# Designing a minibinder against a nitrite reductase small subunit

The target is the small subunit of nitrite reductase [NAD(P)H] from the Terrabacteria group, possibly just one domain of it.

Target sequence: MTTLELSLSPESPESPGSWLAVCEEARLTPGRGVAALLPDGRQAAVFRDRAGRTYAIDNRDPFTGAQVLSRGLVGSADGRPFVASPLLKQRFDLETGRCLDDDEVAVTVFPVRVA

Starting binder, 71 residues: NERIERERRYLQRIKNWYRDVQDYLENGGDSSSSSIPGSDAEYEDENMPDHMEDLLELIEEVIEEMEEALQ

The predicted pose of the binder on its target:
């Protein structure tokens, strides 16, 4: 059984209990994200690609405020993985959180690991 | 005010995308004029028409909420 965990405290990942179990890895279909509710009220969008890499970002679309990024279109361009917002088609780099279509916008990236 | 005008522009863009999704589905998932994001991209989902149907429902809900908030 393999579980994906993410960290809400990227600056202190070594702390016991700093990693939160969010779903079983087998539940992630490449191209389809899942939303996970976090203890602080935020939602994480969790994704997996066909290479087996996993990513976690804030689920909130920063342009509309809607918790929808987990439902977006997952893809890659020139080796850069992204999710495109289901509402505005703006793309967010899954490794950095930066919007590929607007340099002034970014979303939070959560460190993720397989446990 | 600037916030309201920005949200109205976003709403119009969402409505345009909603129409593009409808056109995609009406053309059997093959639309040469569709604005699927990133023509230079490879997408992971192998069943894009199912994904677009799910988006259609989501977009309808968001449009309704935004229109109500902007009245």
């Amino acid at each position: 059984m393999t579980t994906l965990e993410l960290s809400l405290s990227p600056e202190s990942p070594e702390s016991p209990g700093s990693w939160l179990a969010v779903c079983e890895e087998a539940r992630l279909t490449p191209g389809r994200g899942v939303a996970a509710l976090l203890p602080d009220g935020r939602q994480a969008a969790v994704f997996r690609d066909r290479a087996g890499r996993t990513y976690a970002i804030d689920n909130r679309d920063p342009f509309t405020g809607a918790q929808v990024l987990s439902r977006g279109l997952v893809g890659s361009a020139d080796g850069r993985p992204f999710v495109a917002s289901p509402l505005l088609k703006q793309r967010f780099d899954l490794e950095t959180g930066r919007c590929l279509d607007d340099d002034e916008v970014a979303v939070t990236v959560f460190p993720v690991r397989v446990a | 005010n600037e916030r309201i005008e920005r949200e109205r522009r976003y709403l119009q863009r969402i409505k345009n995308w909603y129409r593009d999704v409808q056109d995609y589905l009406e053309n059997g998932g093959d639309s040469s004029s569709s604005s699927i994001p990133g023509s230079d991209a490879e997408y992971e989902d192998e069943n894009m028409p199912d994904h677009m149907e799910d988006l259609l429902e989501l977009i309808e809900e968001v449009i309704e909420e935004m229109e109500e908030a902007l009245q």

The binder reaches the target with two helices and the long loop between them. Helix 1 lies against target F63 and the P86–K89 stretch. The binder's loop pairs with the target strand carrying V74 and S76, while helix 2 meets target R32, L73 and P86.

All structures and binding effects here come from computation, not measurement. Each mutant is built from, and compared with, the best design so far, called the incumbent. Substitutions always refer to the binder.

## W17F and H51L

I'd call W17F with H51L a predicted loser by a wide margin. In the incumbent, W17 in helix 1 hydrogen-bonds to the target's P86 backbone, and H51 in helix 2 to target R32, R71 and G72. Neither new side chain can make such bonds, but the mutant yields no reliable pose, and the pair cannot separate their effects.

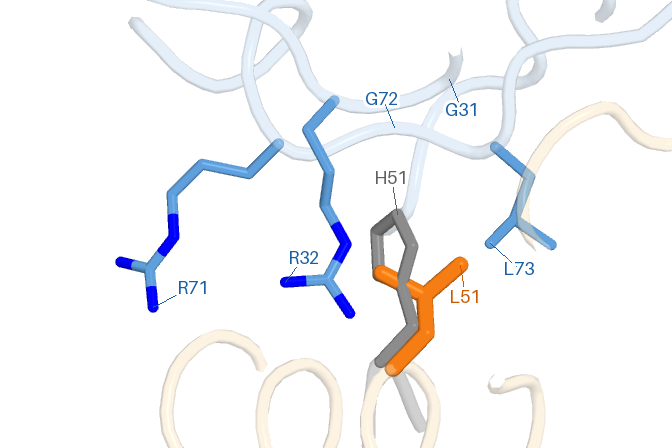
H51L beside target R32, R71, G72 and L73, with the old side chain gray, the new one orange and target residues blue. The close-ups each come from a single predicted structure, whose polar contacts are dashed; the text goes by what most predictions agree on, which may be fewer bonds.

## E42D

Judged against the incumbent, E42D's predicted hold is neither firmer nor looser. This loop residue bonds to target S76 backbone to backbone, which a shorter side chain still allows. The incumbent stays.

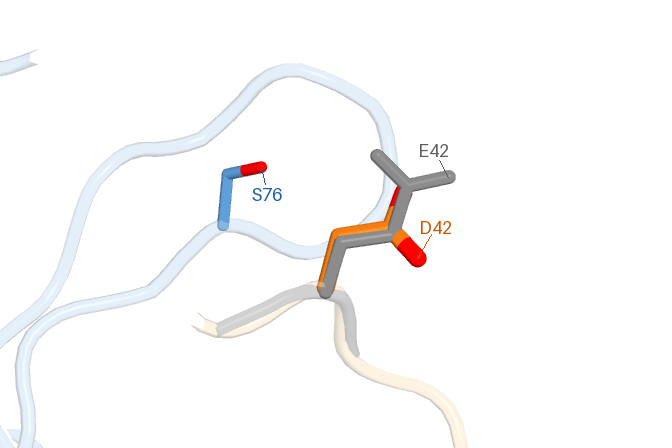
E42D beside target S76.

## E42D and I59Q

The thing to know about E42D with I59Q is that it strengthens the predicted interaction. D42 keeps its bond to target S76. In helix 2, I59 only grazes target P86 and L87, whereas glutamine's amide hydrogen-bonds to the P86 backbone. Since E42D alone is neutral, Q59 is the likely source of the gain. Both substitutions are carried forward.

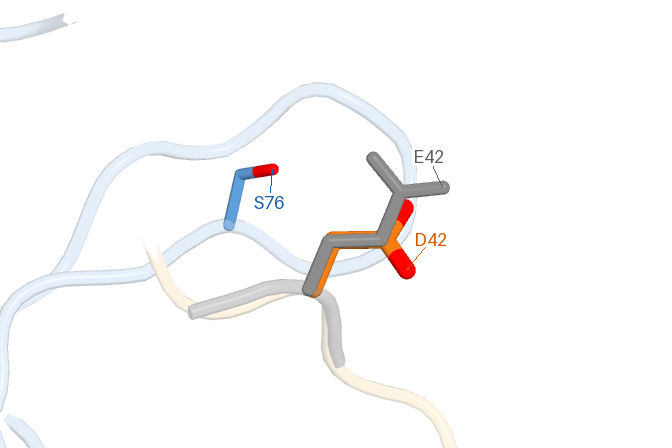
The E42D substitution of this pair, with target S76.

## P37V

With P37V applied, binding is predicted to fall sharply. Loop residue P37 rests on target L73, A84 and K89, and the mutant has no dependable pose. Proline's ring restricts the backbone, so it may hold the loop in a shape that valine cannot.

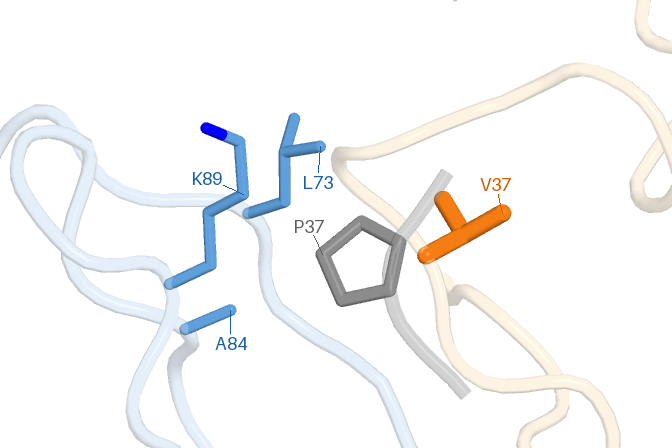
P37V with target L73, A84 and K89.

## L55I

After L55I, the binder is expected to hold on much more tightly. Both isomers pack from helix 2 against target L73 and P86, and binder D20 even loses a salt bridge to target K89, so the contacts do not explain the gain. Isoleucine's branching may simply fit this nonpolar patch better. This mutant becomes the incumbent.

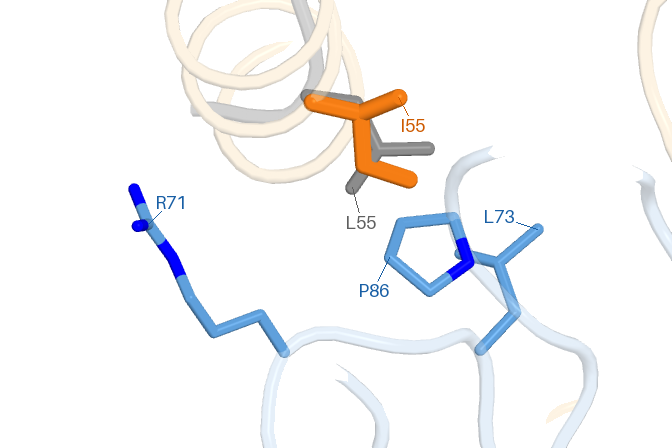
L55I with target R71, L73 and P86.

## W17Y and P37G

I'd call W17Y with P37G a heavy loser for predicted binding. Y17 keeps target P86 and K89 but gives up L87. G37 abandons proline's three partners and merely brushes target R91. Two hydrogen bonds also go, from binder R13 to the target's L88 backbone and from the binder's S34 backbone to target K89. Either substitution could be responsible.

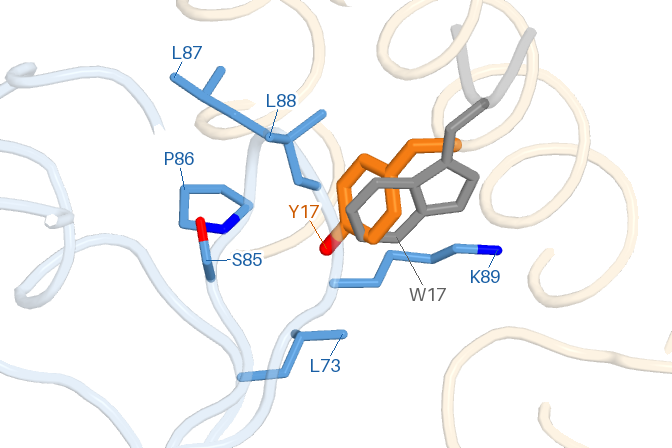
W17Y with target L73 and S85 through K89.

## W17F

Judged against the incumbent, W17F's modelled hold is far looser. Phenylalanine touches the same target residues as tryptophan, P86, L87 and K89, yet the binder's R13 and S34 hydrogen bonds disappear. The larger indole may be needed to seat its neighbours, and a regained salt bridge from binder D20 to target K89 does not compensate.

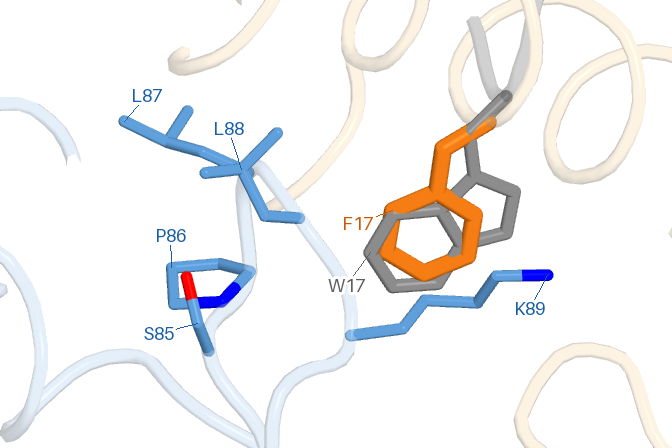
W17F with target S85 through K89.

## L58E

The thing to know about L58E is that it greatly weakens the predicted interaction. L58 in helix 2 nestles among target V68, R71, P86 and L87, and the mutant finds no convincing pose. Despite the nearby arginine, this patch is mostly nonpolar and probably makes a carboxylate costly to bury.

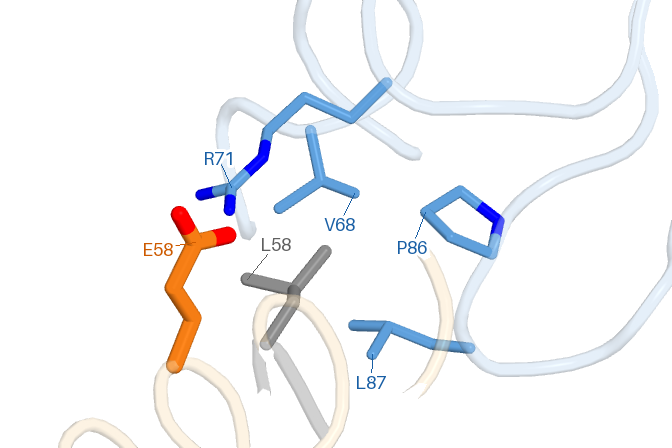
L58E, overlaid on the earlier design's pose, with target V68, R71, P86 and L87.

## A41V

With A41V applied, predicted binding is much reduced. This loop position still touches target F82, but binder W17 loses target P86 and L87, and binder S34 loses its hydrogen bond. The extra bulk may shift how the binder sits.

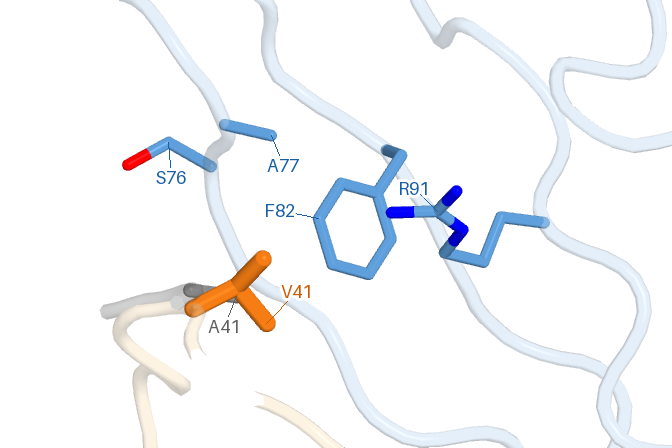
A41V with target S76, A77, F82 and R91.

## P37V in the I55 background

After P37V, the binder is predicted to hold far more loosely than the incumbent. A pose is available this time: valine scarcely reaches target L73 and leaves A84 and K89, while binder S34 loses its bond to K89. A nonpolar side chain of similar size apparently cannot stand in for the ring.

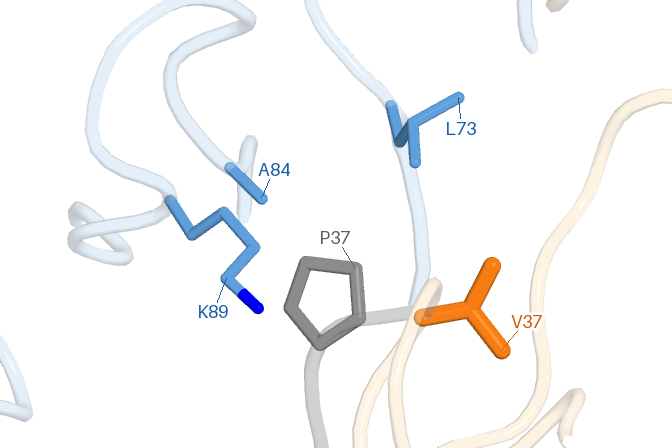
P37V with target L73, A84 and K89.

## D40S

I'd call D40S a major loser in the prediction. Loop residue D40 lies near target D78, so removing its charge might seem helpful. Serine, however, makes no lasting target contact, and binder R13 loses its hydrogen bond. The local contacts do not account for the drop.

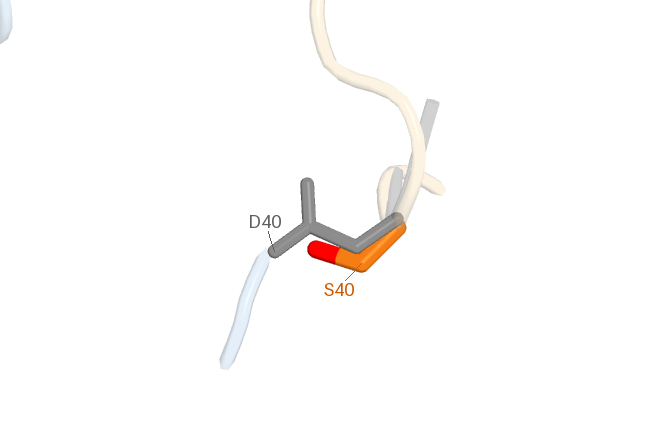
D40S, with no target residue close enough to be drawn.

## W17F and S39F

Judged against the incumbent, the computed hold of W17F with S39F is much looser. Loop residue S39 has no stable target partner to begin with, and the mutant cannot be placed reliably. W17F is already damaging alone, so we learn only that S39F does not rescue it.

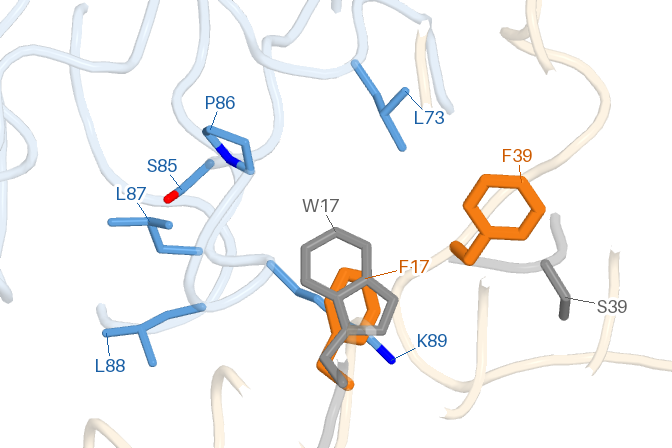
The W17F, S39F mutant, overlaid on the earlier design's pose, with target L73 and S85 through K89.

## R13L

The thing to know about R13L is that it severely weakens predicted binding. From helix 1, arginine both lies against target L88 and hydrogen-bonds to its backbone. Leucine could supply only the packing, which may be why no trustworthy pose emerges.

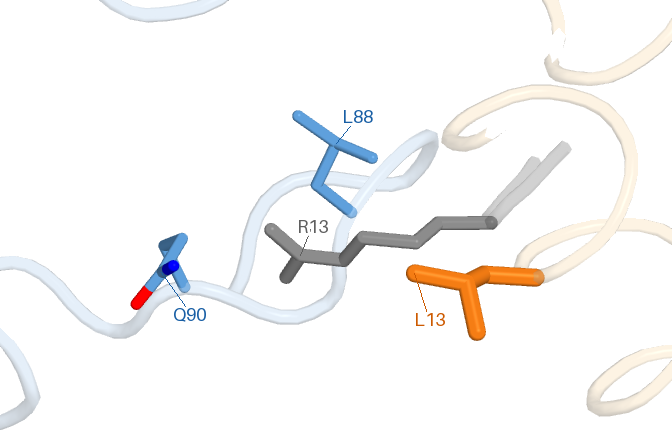
R13L, overlaid on the earlier design's pose, with target L88 and Q90.

## H51L

With H51L applied, binding is expected to be greatly reduced. Leucine preserves the packing on target R32 and L73 but loses histidine's hydrogen bonds to R32 and the backbone of R71 and G72. Filling the space is apparently not enough where the target offers polar partners.

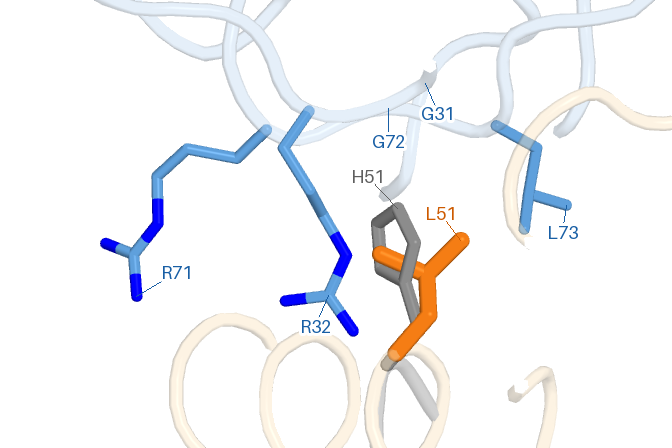
H51L with target G31, R32, R71, G72 and L73.

## W17F and N47E

After W17F with N47E, the modelled grip is far weaker than the incumbent's. F17 repeats its earlier pattern, keeping its partners while the binder's R13 and S34 bonds vanish. Loop position 47 only skims target R32, as either asparagine or glutamate.

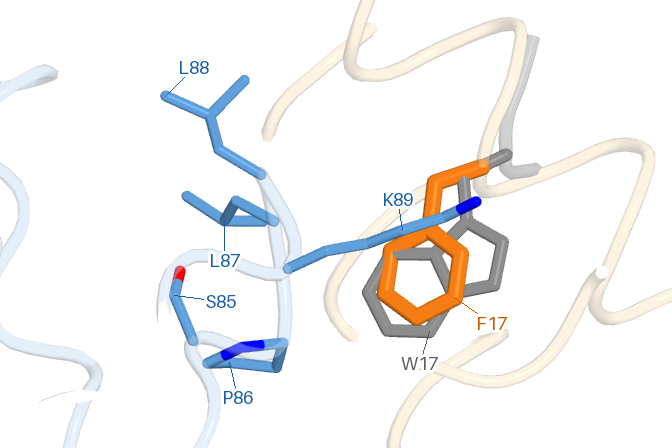
The W17F substitution of this pair, with target S85 through K89.

## N47E

I'd call N47E alone a big loser for predicted binding. An acid near target R32 sounds attractive, but no salt bridge forms and the contact stays marginal. Binder R13 loses its hydrogen bond, though nothing at position 47 explains why.

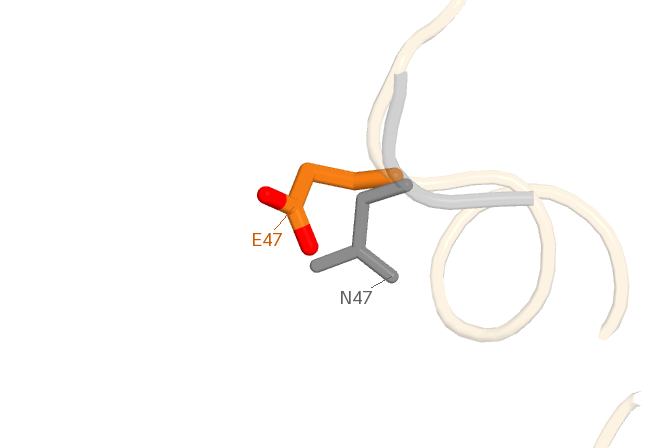
N47E, with no target residue near enough to be drawn.

## M52L

Judged against the incumbent, M52L's predicted hold is far looser. In helix 2, leucine packs against target L73, which methionine hardly reaches, while binder R13 loses its hydrogen bond. The cause is unclear, but an added contact does not guarantee a better design.

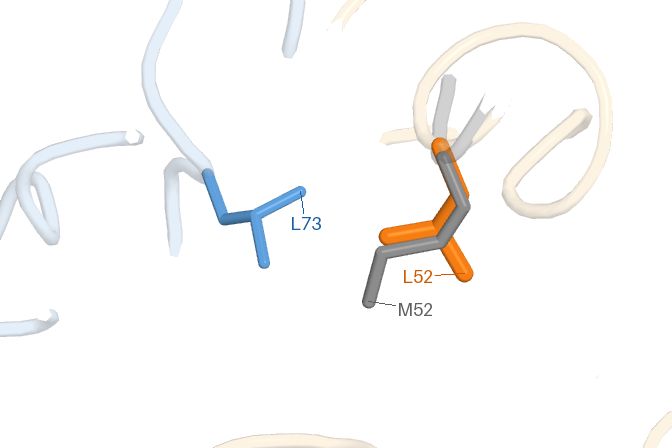
M52L with target L73.

## P37G

The thing to know about P37G is that it sharply weakens the computed interaction. Glycine leaves target L73, A84 and K89, only grazing R91, and binder S34 loses its bond. New hydrogen bonds from binder Y10 and W17 to the target backbone do not make up for this. As with valine, losing proline's shape and rigidity is the likely cost.

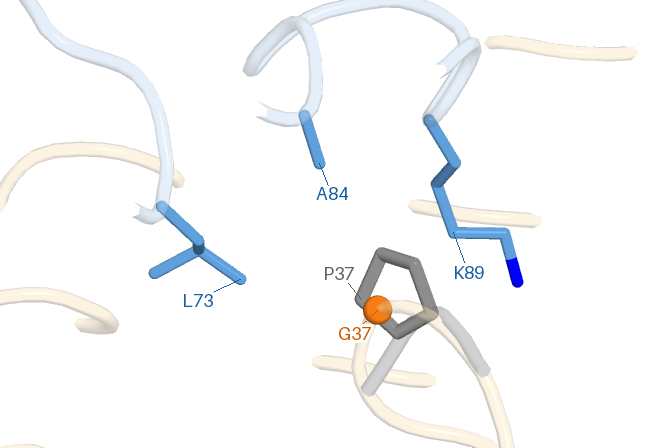
P37G with target L73, A84 and K89.

## E44R

With E44R applied, predicted binding drops steeply. Loop residue E44 forms a salt bridge with target R50, plus backbone hydrogen bonds with R50 and V74. Arginine would replace that attraction with repulsion, a plausible reason why no credible pose is found.

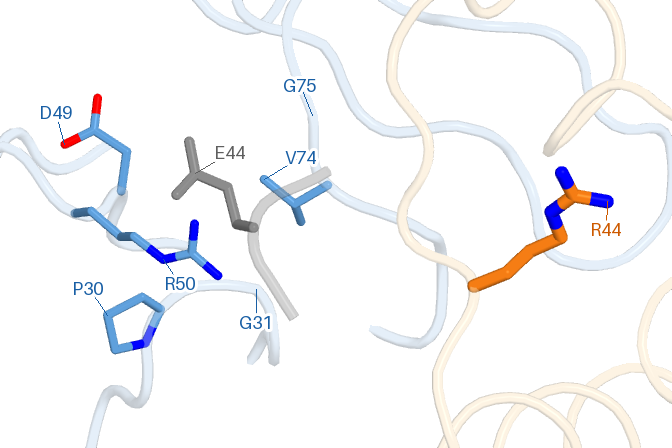
E44R, overlaid on the earlier design's pose, with target P30, G31, D49, R50, V74 and G75.

## What this target wants

The best design carries E42D, L55I and I59Q. It has a confidently modelled interface and is predicted to bind far better than the starting binder.

Final sequence: NERIERERRYLQRIKNWYRDVQDYLENGGDSSSSSIPGSDADYEDENMPDHMEDILELQEEVIEEMEEALQ

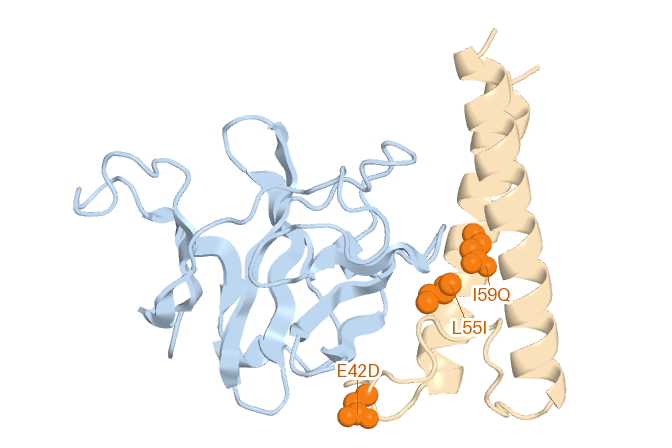
The final complex, with the target pale blue, the binder pale orange and side chains that differ from the start as orange spheres.

Around the target's P86–K89 stretch, the predictions favor close nonpolar packing combined with hydrogen bonds to the target backbone. The binder supplies the packing through tryptophan at 17, proline at 37, isoleucine at 55 and leucine at 58, and the bonds through arginine at 13 and glutamine at 59. Binder Y10, I14 and V62 also pack here but remain untested.

Near the target's arginines, the predictions favor polar and acidic partners: histidine at binder position 51 for R32, and glutamate at 44 for R50. Binder D45, E46 and D54 add salt bridges, also untested. Position 41 prefers alanine to valine, while 42, which binds through its backbone, accepts either acid.

The predictions argue against smaller aromatics at 17, valine or glycine at 37, leucine at 13 or 51, an acid at 58 and a positive charge at 44. They also favor keeping D40, N47 and M52, where chemically reasonable substitutions fare much worse for reasons the contacts leave open.